# Reading a Helical Interface, One Mutant at a Time

The target is an Asp23/Gls24 family envelope stress response protein from Actinomycetota.

Target sequence: MLDAGSYKLKSGVLELIAGIALSCVDGVSGTGIRGDHPEDAKRRKHITKGIKAELNEGTVLVNLDVNMDYGRDFREVGRNVQREAKDAIEVMTDWPVEAVNVNVVGVNAL

Starting binder, a minibinder of 86 residues: MSRKALKKLLIIISMLIELAAGEEIDEIRELRRKAKETDDDEVLREAAREMYKKVKELKNGPSFGDYGEVIEEFAKKALAMIEAEN

Predicted starting complex, target first:
């Protein structure tokens, strides 16, 4: 573990990265930019809604509160969310992601 | 390391740029489209170079805020990945 005297990545950037990754997962409907049709430039704080990311002792922990589309296999969507968020953060920062915890907090019906 | 990783990096960088700038940028959207759609490594490499060039131009503008340096480091990472492949 070393975070003393080293470069620190702003915590907001980790949450933006996760939010962008989440927006690319089919079946997620409620916490960030929907797909790749966004008014992205005006939605910075919306893209990180329900997302918390922490860097502790050189590893990243992500907690996501997501809404999912009704009728989707939420286990599959959740695994895709985990994979996409982990891959995005590790590609961008080279910091390992310890876990991505996905909490389904809503389902968009109809 | 792979084409998939480089694509993901470029797509995320392109979205971070527009979020940081607070506006839509046509050149960045085109680079994102190229990165998503191409199966040609040379096209992808060119997109990475163009992305880095555009980040450097925008970093000096007033709209980029606190994220300019970090986004430039991400764009440099993309460029380093394509140069290591040679």
């Amino acid at each position: 573990m070393l975070d003393a005297g080293s470069y620190k990545l702003k915590s907001g950037v980790l949450e933006l990265i996760a939010g962008i990754a989440l927006s690319c997962v089919d079946g997620v409907s409620g916490t960030g930019i929907r797909g790749d049709h966004p008014e992205d430039a005006k939605r910075r704080k919306h893209i990180t809604k329900g997302i918390k990311a922490e860097l502790n002792e050189g590893t990243v922990l992500v907690n996501l509160d997501v809404n999912m589309d009704y009728g989707r296999d939420f286990r599959e969507v959740g695994r895709n969310v985990q994979r996409e968020a982990k891959d995005a953060i590790e590609v961008m920062t080279d910091w390992p992601v310890e876990a991505v915890n996905v909490n389904v907090v809503g389902v968009n019906a109809l | 390391m792979s084409r998939k990783a480089l694509k993901k990096l470029l797509i995320i960088i392109s979205m971070l740029i527009e979020l940081a700038a607070g506006e839509e940028i046509d050149e960045i959207r085109e680079l994102r489209r190229k990165a998503k759609e191409t199966d040609d490594d040379e096209v992808l490499r060119e997109a990475a170079r163009e992305m880095y060039k555009k980040v450097k131009e925008l970093k000096n503008g007033p709209s980029f805020g606190d994220y300019g340096e970090v986004i430039e480091e991400f764009a440099k990472k993309a460029l380093a990945m394509i140069e290591a492949e040679n």

Every structure and every binding outcome below is computed, not measured in an experiment.

## 1. Leu9→Phe with Leu16→Met

Problem: The starting binder is the first working design, and a mutant that beats it takes its place. Would replacing Leu9→Phe and Leu16→Met, both in the binder's helix 1, strengthen its grip on the target?

Solution: Yes, the pair is predicted to strengthen binding, and it becomes the working design. Phe9 rests on target Val91 and Met92, just as Leu9 did. Met16 keeps the target's Leu16 but trades its Ile20 for Ile17. All these side chains are nonpolar, so the surface probably accepts either set. The contacts hardly change, so they don't explain the gain or show which replacement matters.

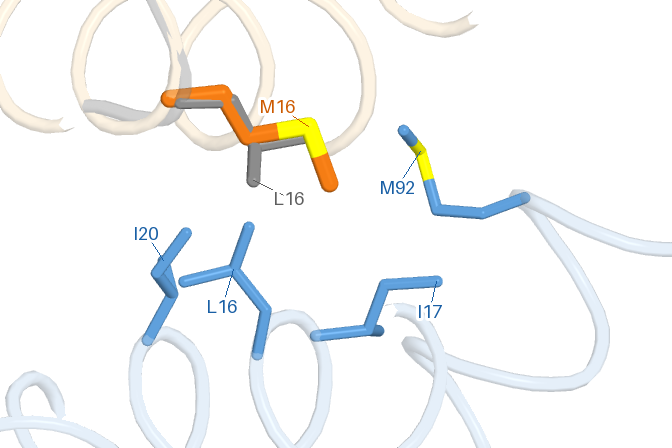
Leu16→Met, with the old side chain in gray, the new one in orange and target residues Leu16, Ile17, Ile20 and Met92 in blue. Throughout, dashed lines are the polar contacts of just the one model drawn; the text counts only contacts that most of the models share.

## 2. Glu23→Ile

Problem: Glu23 sits in the loop after helix 1. If the Glu23→Ile mutant were made, would it lose grip on the target?

Solution: No, its grip is predicted to stay about the same, so the working design is unchanged. Glu23 has no steady contact with the target, and neither does Ile23. Swapping a charged side chain for a greasy one probably matters little where neither meets the partner.

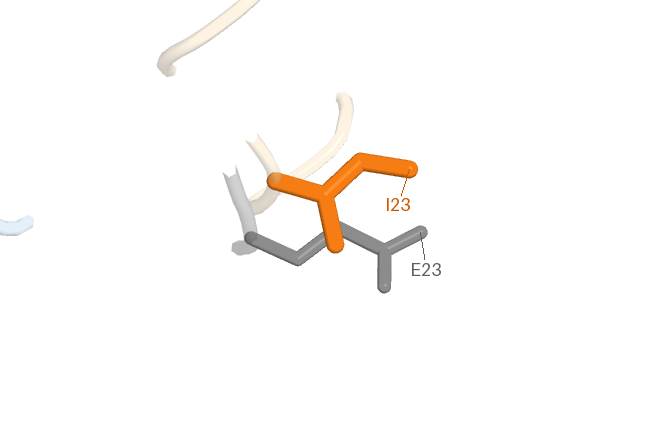
Glu23→Ile, with no target residue close enough to be drawn.

## 3. Glu18→Leu with Tyr67→His

Problem: I only have budget for mutants that improve binding. Does Glu18→Leu in helix 1, combined with Tyr67→His in the loop before helix 4, qualify?

Solution: It doesn't; predicted binding goes down, and the working design stays. Leu18 gains contact with target Pro38 and Glu39, which Glu18 lacked, and binder Leu19 also reaches Pro38. But Tyr67 had covered target Val13, Leu16 and Arg44, while His67 only grazes Arg44. Binder Asp66 also loses its salt bridge with target Lys10, and Ala20 its backbone hydrogen bond to Arg44. Histidine is smaller and more polar than tyrosine, which may be why it covers this patch poorly, though the pair can't be separated.

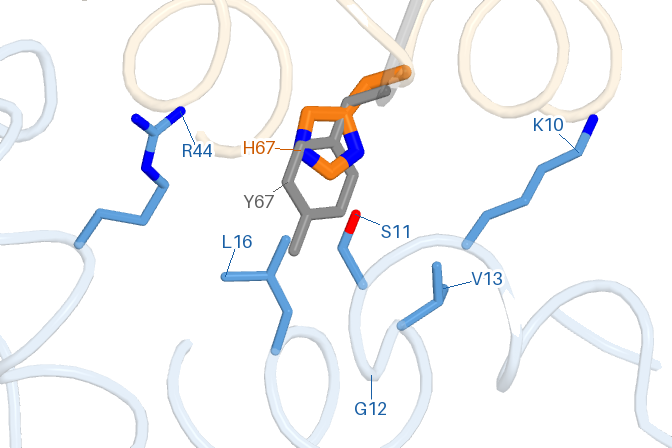
Tyr67→His, with target residues Lys10, Ser11, Gly12, Val13, Leu16 and Arg44.

## 4. Glu23→Gly with Glu24→Asn

Problem: Would replacing Glu23→Gly and Glu24→Asn, neighbors in the loop after helix 1, strengthen how the binder holds the target?

Solution: No, binding is predicted to stay roughly where it was, and the working design is kept. None of the four side chains, old or new, steadily touches the target. Elsewhere, binder Met15 gains target Cys24 and Lys77 gains a hydrogen bond to the backbone of Met92, while Asp66 loses its salt bridge with Lys10. These small shifts may simply offset one another.

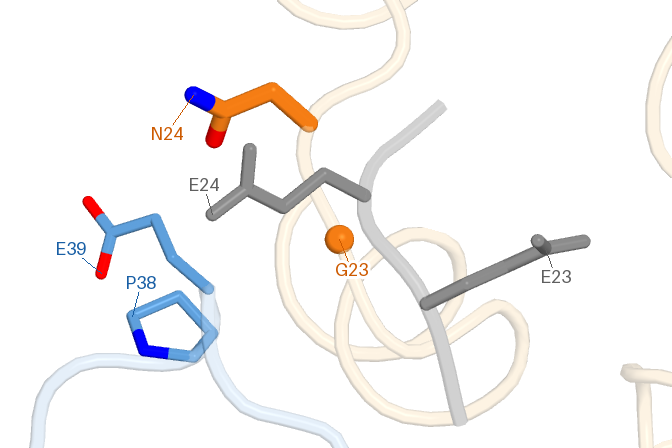
Glu23→Gly and Glu24→Asn, with target residues Pro38 and Glu39.

## 5. Ile13→Lys with Leu19→Ala

Problem: Both positions are in helix 1. If the mutant with Ile13→Lys and Leu19→Ala were made, would it lose grip on the target?

Solution: Yes, its grip is predicted to loosen greatly, so the working design stands. Leu19 had nestled against target Ile20 and Ile47, with its backbone hydrogen-bonded to Arg44. Ala19 only brushes Leu16, Arg44 and Ile47. Position 13 merely skims target Met92 before and after. The short alanine probably leaves a nonpolar pocket underfilled, although the new lysine may share the blame. Scattered new contacts from binder Lys8, Met15 and Val70 don't make up for it.

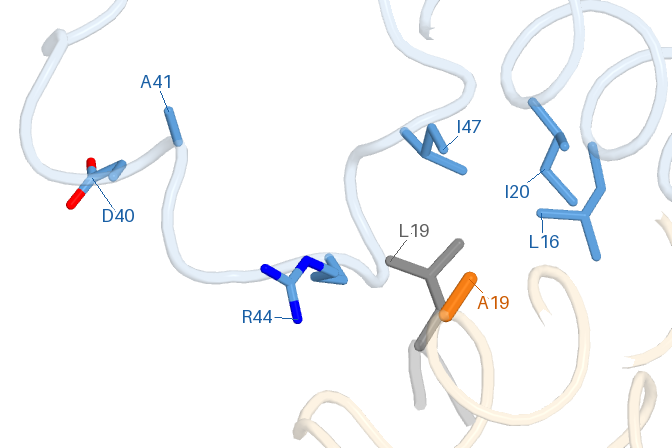
Leu19→Ala, with target residues Leu16, Ile20, Asp40, Ala41, Arg44 and Ile47.

## 6. Leu19→Ile with Val70→Met

Problem: I only have budget for mutants that improve binding. Does Leu19→Ile in helix 1, paired with Val70→Met in helix 4, qualify?

Solution: It doesn't; predicted binding is flat, and the working design carries on. Ile19 keeps target Ile20 and the backbone hydrogen bond to Arg44, but exchanges Ile47 for contact with Arg44's side. Met70 lies against target Val13, as Val70 did. Both replacements stay nonpolar and of useful size, which probably explains why little is lost.

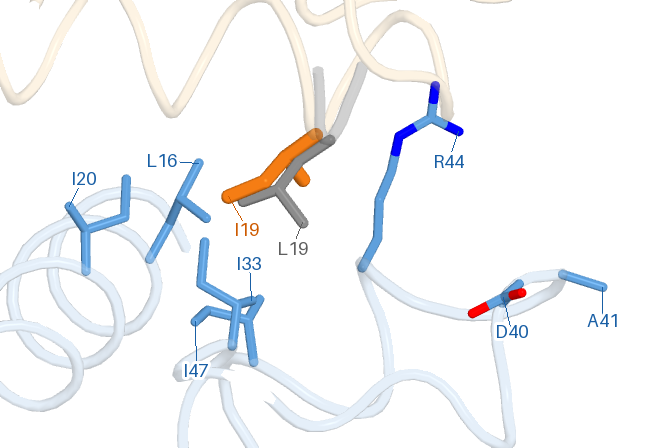
Leu19→Ile, with target residues Leu16, Ile20, Ile33, Asp40, Ala41, Arg44 and Ile47.

## 7. Arg29→Phe with Phe74→Trp

Problem: Would replacing Arg29→Phe in helix 2 and Phe74→Trp in helix 4 strengthen the binder's hold?

Solution: No, the pair is predicted to weaken it, and the working design is retained. Position 29 has no steady target contact either way. Trp74 keeps Phe74's contacts with target Val13 and Met92, and adds Ile17 and a hydrogen bond to Met92's backbone. Locally that looks richer, so the contacts there don't explain the loss. Farther off, Leu19's backbone hydrogen bond to Arg44 and the salt bridge between binder Asp66 and target Lys10 disappear; tryptophan's extra bulk may have disturbed the fit.

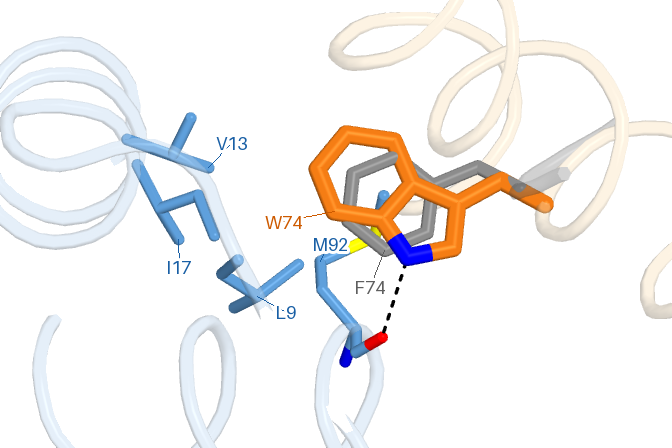
Phe74→Trp, with target residues Leu9, Val13, Ile17 and Met92.

## 8. Ala20→Asn with Glu23→Arg

Problem: Ala20 is near the end of helix 1, and Glu23 is in the loop beyond it. If the mutant with Ala20→Asn and Glu23→Arg were made, would it lose grip on the target?

Solution: No, its grip is predicted to tighten, and it becomes the working design. Ala20 had offered target Arg44 only a backbone hydrogen bond; Asn20 now hydrogen-bonds to that arginine. Arg23 just reaches Pro38, where Glu23 touched nothing. Tyr67 gains a hydrogen bond to the backbone of target Ser11, even as Asp66's salt bridge with Lys10 is lost. A polar side chain beside a charged arginine is a plausible help, but the two replacements came together.

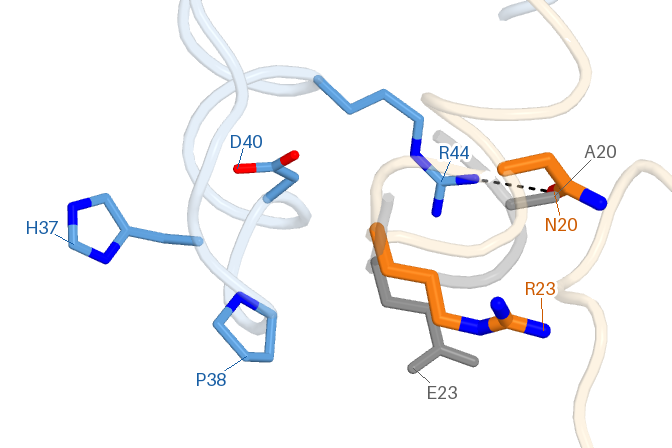
Ala20→Asn and Glu23→Arg, with target residues His37, Pro38, Asp40 and Arg44.

## 9. Leu6→Phe

Problem: I only have budget for mutants that improve binding. Does Leu6→Phe, early in helix 1, qualify?

Solution: It doesn't; binding is expected to be flat, and the working design remains. Neither Leu6 nor Phe6 steadily touches the target. Binder Leu19 loses contact with target Arg43, and Lys77 loses its hydrogen bond to Met92's backbone, with no clear effect. A larger nonpolar side chain probably gains little where it has no partner to meet.

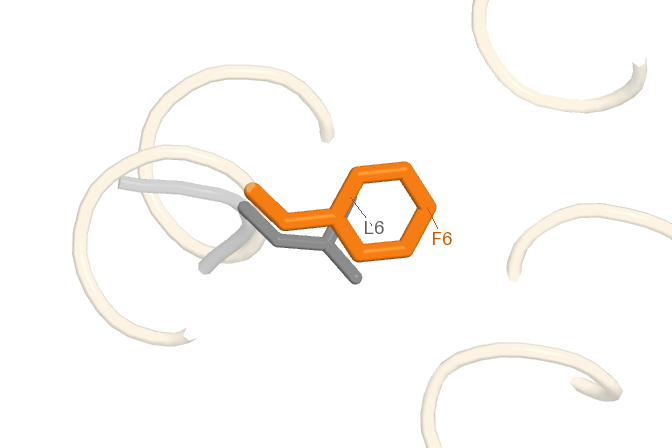
Leu6→Phe, with no target residue close enough to be drawn.

## 10. Lys8→Leu with Ile13→Leu

Problem: Would replacing Lys8→Leu and Ile13→Leu, both in helix 1, strengthen how the binder grips the target?

Solution: Yes, the pair is predicted to strengthen binding, and it becomes the working design. Lys8 had formed salt bridges with target Glu84 and Asp87; Leu8 simply lies against Asp87. Position 13 still only skims Met92. Asp66 gains a backbone hydrogen bond to Lys10. Losing salt bridges might be expected to hurt, but charged groups must shed water to pair up, so a nonpolar leucine may cost less here. The contacts alone don't settle it.

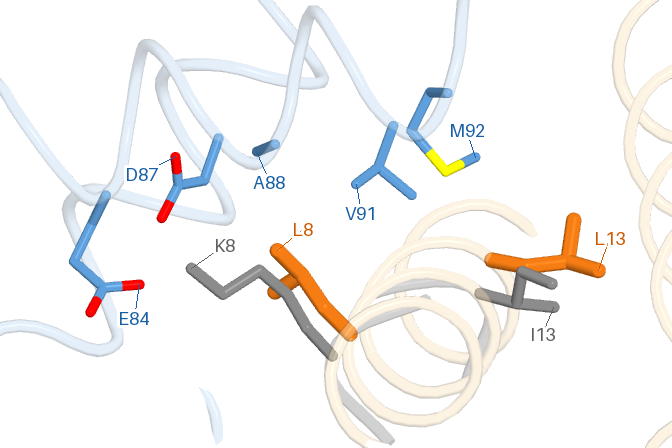
Lys8→Leu and Ile13→Leu, with target residues Glu84, Asp87, Ala88, Val91 and Met92.

## 11. Leu19→Met with Phe74→Arg

Problem: If a mutant carried Leu19→Met in helix 1 and Phe74→Arg in helix 4, would it lose grip on the target?

Solution: Yes, its grip is predicted to loosen greatly, so the working design is kept. Met19 holds on to target Ile20 and Ile47 but drops Arg44. Arg74 keeps Met92, hydrogen-bonds to its backbone and forms a salt bridge with Asp94, yet it gives up Val13. The whole binder is also modelled in a shifted position. A charged side chain probably suits this nonpolar spot badly, even with an acid in reach, though Met19 may contribute.

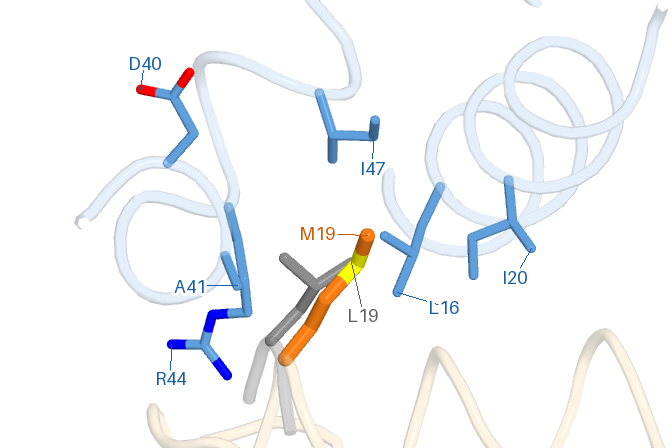
Leu19→Met, with target residues Leu16, Ile20, Asp40, Ala41, Arg44 and Ile47.

## 12. Phe9→Leu

Problem: I only have budget for mutants that improve binding. Does Phe9→Leu, which restores the original residue in helix 1, qualify?

Solution: It doesn't; predicted binding is flat, and the working design stays. Leu9 meets target Val91 and Met92, exactly as Phe9 does. Lys77 gains contact with Met92, while Asp66 loses its backbone hydrogen bond to Lys10. Either nonpolar side chain seems to satisfy this spot, so in the present design Phe9 shows no clear advantage of its own.

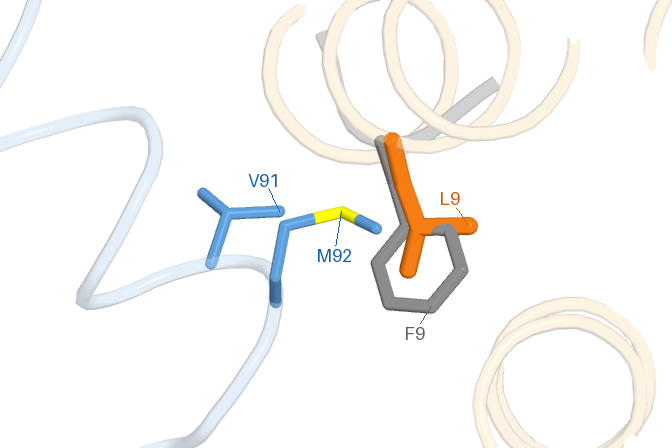
Phe9→Leu, with target residues Val91 and Met92.

## 13. Leu8→Asn with Lys77→Glu

Problem: Would replacing Leu8→Asn in helix 1 and Lys77→Glu in helix 4 strengthen the binder's grip?

Solution: No, the pair is predicted to weaken it greatly, and the working design holds its place. Asn8 loses Leu8's contact with target Asp87. Lys77 had hydrogen-bonded to the backbone of Val91 and Met92 and formed a salt bridge with Asp94; Glu77 instead leans on Met1, and the binder settles in a different position. Reversing the charge near an aspartate is the likeliest cause, but Asn8 can't be cleared.

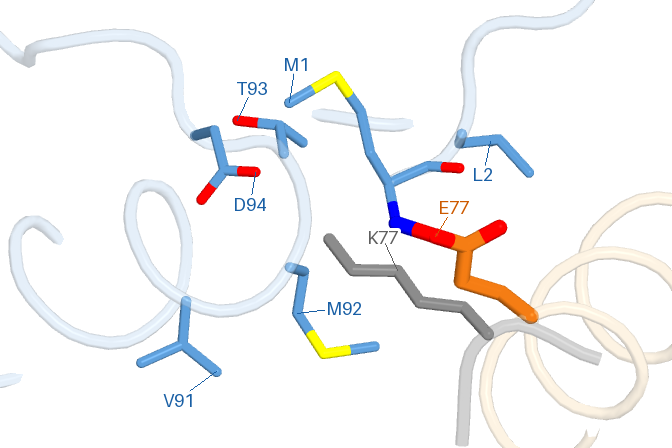
Lys77→Glu, with target residues Met1, Leu2, Val91, Met92, Thr93 and Asp94.

## 14. Phe9→Asp with Glu18→Leu

Problem: Both positions are in helix 1. If the mutant with Phe9→Asp and Glu18→Leu were made, would it lose grip on the target?

Solution: Yes, its grip is predicted to loosen, so the working design continues. Asp9 still touches target Val91 and Met92, and Leu18 gains Pro38. Binder Leu8, Ile12 and Met15 even pick up Ala88, Ile17 and Ile33. Counting contacts would therefore mislead. Aspartate's negative charge is probably a poor match for nonpolar neighbors, though Leu18 arrived with it.

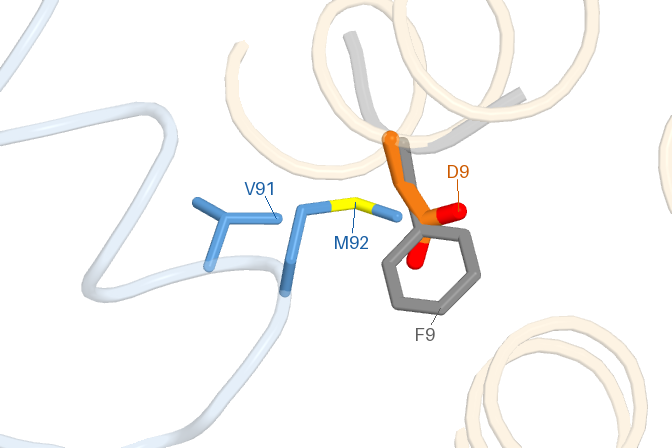
Phe9→Asp, with target residues Val91 and Met92.

## 15. Leu19→Pro with Glu73→Trp

Problem: I only have budget for mutants that improve binding. Does Leu19→Pro in helix 1, together with Glu73→Trp in helix 4, qualify?

Solution: It doesn't; predicted binding drops sharply, and the working design is unchanged. Leu19 had touched target Ile20, Arg44 and Ile47, whereas Pro19 only grazes Ala41. Position 73 has no steady contact before or after. The binder is modelled in a new position, and Asp66 and Tyr67 both let go of Lys10. Proline tends to disrupt helices, a likely reason for the damage.

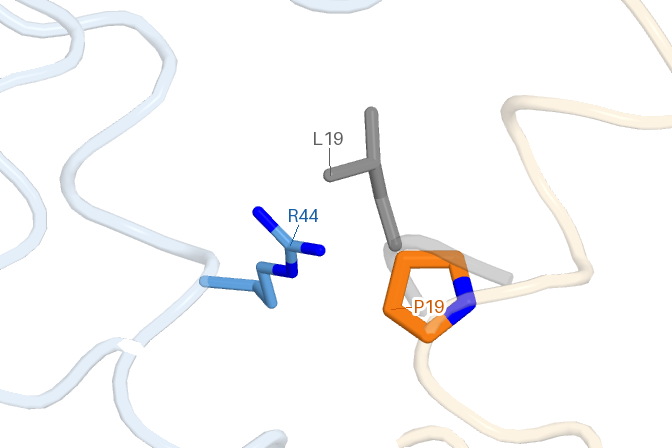
Leu19→Pro, with the old binder laid onto the new pose and target residue Arg44.

## 16. Arg29→Ala with Phe74→Gln

Problem: Would replacing Arg29→Ala in helix 2 and Phe74→Gln in helix 4 strengthen how the binder holds the target?

Solution: No, the pair is predicted to weaken binding greatly, and the working design survives. Position 29 again has no steady target contact. Gln74 keeps Met92 and hydrogen-bonds to its backbone, but loses Val13, and the binder shifts on the target. The polar glutamine probably can't replace phenylalanine's nonpolar surface, even with a hydrogen bond in return.

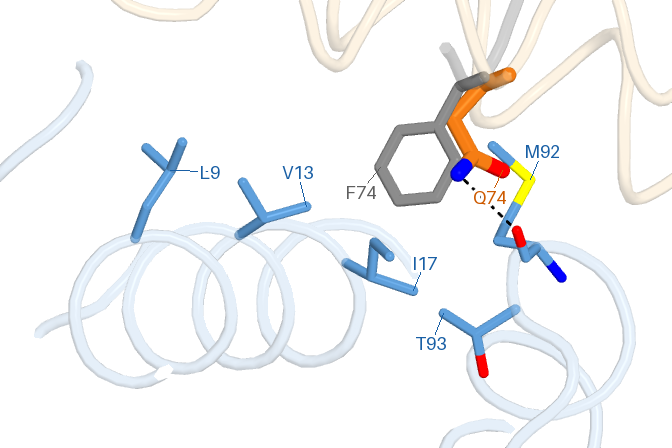
Phe74→Gln, with target residues Leu9, Val13, Ile17, Met92 and Thr93.

## 17. Ile12→Thr

Problem: Ile12 lies in the middle of helix 1's target-facing side. If the Ile12→Thr mutant were made, would it lose grip on the target?

Solution: No, its grip is predicted to tighten, and it becomes the working design. Ile12 had touched target Ile20, Ala88 and Met92; Thr12 keeps Ile20 and Met92, while binder Leu8 picks up Ala88. Asp66 and Tyr67 lose their contacts with Lys10. The smaller threonine may let its neighbors settle better, but the contacts don't prove it. As a single replacement, it earns the credit alone.

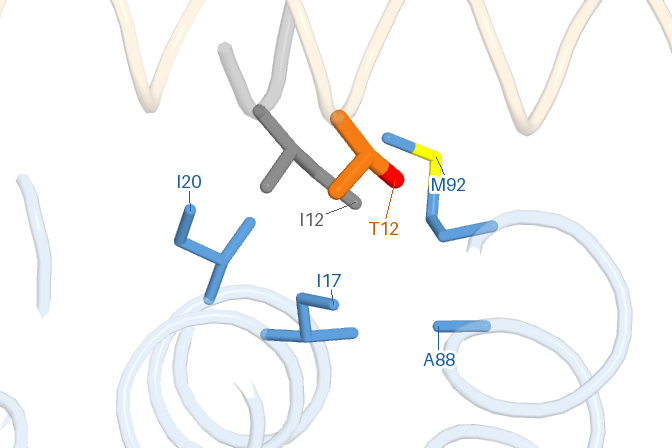
Ile12→Thr, with target residues Ile17, Ile20, Ala88 and Met92.

## 18. Asn20→Ala with Ala47→Val

Problem: I only have budget for mutants that improve binding. Does Asn20→Ala in helix 1, combined with Ala47→Val in helix 3, qualify?

Solution: It doesn't; binding is predicted to go down, and the working design stays. Asn20 now only lightly touches target Arg44, and Ala20 does the same. Position 47 has no steady contact with either residue. The contacts don't explain the loss, and nothing here tells the two replacements apart.

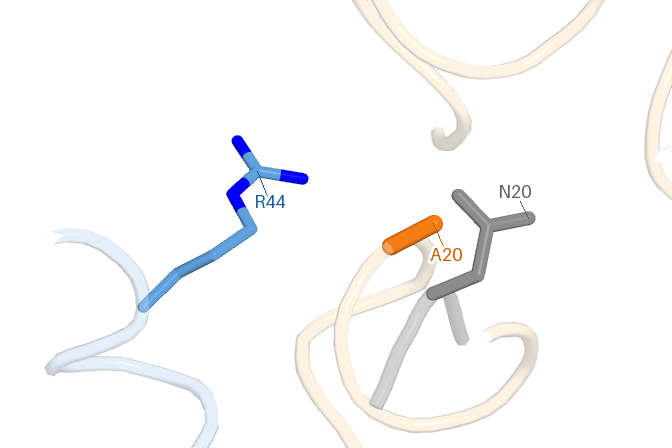
Asn20→Ala, with target residue Arg44.

## 19. Phe9→Trp with Met16→Tyr

Problem: Would replacing Phe9→Trp and Met16→Tyr, both in helix 1, strengthen the binder's grip?

Solution: No, the pair is predicted to weaken it greatly, and the working design is kept. Trp9 retains target Val91 but loses Met92. Tyr16 reaches Val13 and Ile17 as well as Met16's partners, Leu16 and Ile20. Around them, Leu8 loses Val91, Tyr67 loses Leu16, Lys77 loses its hydrogen bond to Met92's backbone, and Lys4 comes near the like-charged Arg83. Two bulkier side chains probably crowd a surface that was already well matched.

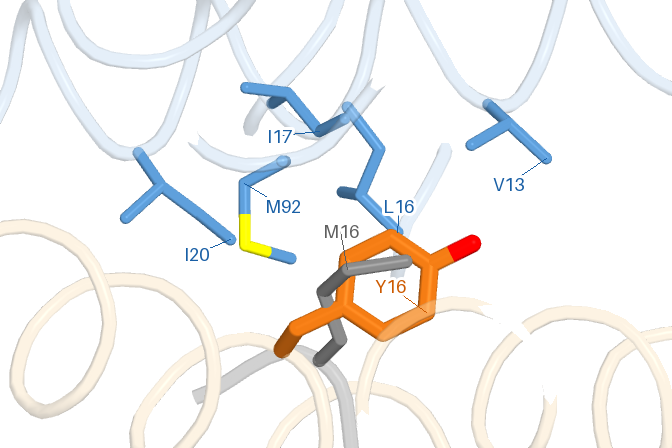
Met16→Tyr, with target residues Val13, Leu16, Ile17, Ile20 and Met92.

## The final design

The best design overall is the mutant from problem 17, which carries Lys8→Leu, Leu9→Phe, Ile12→Thr, Ile13→Leu, Leu16→Met, Ala20→Asn and Glu23→Arg. It is predicted to bind far better than the starting binder.

Final binder sequence: MSRKALKLFLITLSMMIELNAGREIDEIRELRRKAKETDDDEVLREAAREMYKKVKELKNGPSFGDYGEVIEEFAKKALAMIEAEN

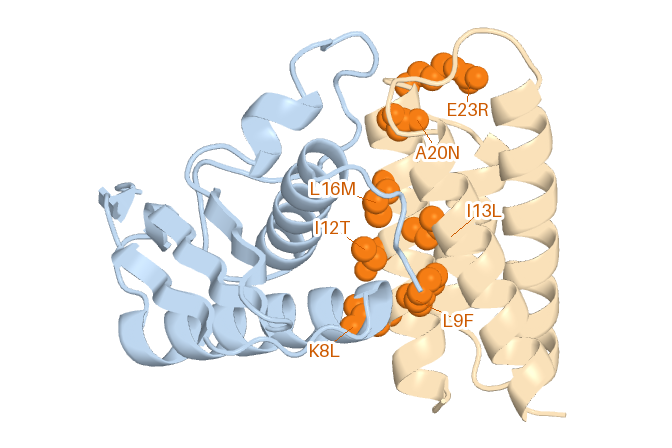
The whole final complex, with the target in pale blue, the binder in pale orange and the side chains that differ from the start as orange spheres.

## What this target wants from a binder

The predictions favor a helix 1 that lays mostly nonpolar side chains along target Leu16, Ile20, Val91 and Met92. Position 19 needs a branched, nonpolar side chain: leucine serves, and isoleucine is tolerated, while the mutants with alanine, methionine or proline all fare much worse, each alongside a second replacement. Position 9 accepts phenylalanine or leucine equally; the pairs containing aspartate or tryptophan there lose out. Methionine suits position 16, and leucine suits position 8, though both arrived with partners. Position 12 gives the clearest lesson, since threonine alone improves on isoleucine: more greasy surface is not always better.

In helix 4, phenylalanine at position 74 should stay against target Val13 and Met92. Every mutant that changes it does worse, even when the newcomer gains a hydrogen bond or salt bridge. Lysine at position 77 suits the acidic Asp94, and the one mutant with glutamate there fares badly. Tyrosine at position 67 looks worth keeping, and asparagine at position 20 looks useful near Arg44, but both rest on paired replacements.

What to avoid, then, is charge in the nonpolar center, proline in helix 1, and extra bulk where the fit is already close. Positions without target contact, such as 6, offer little to gain. A longer list of contacts is no guarantee of stronger predicted binding.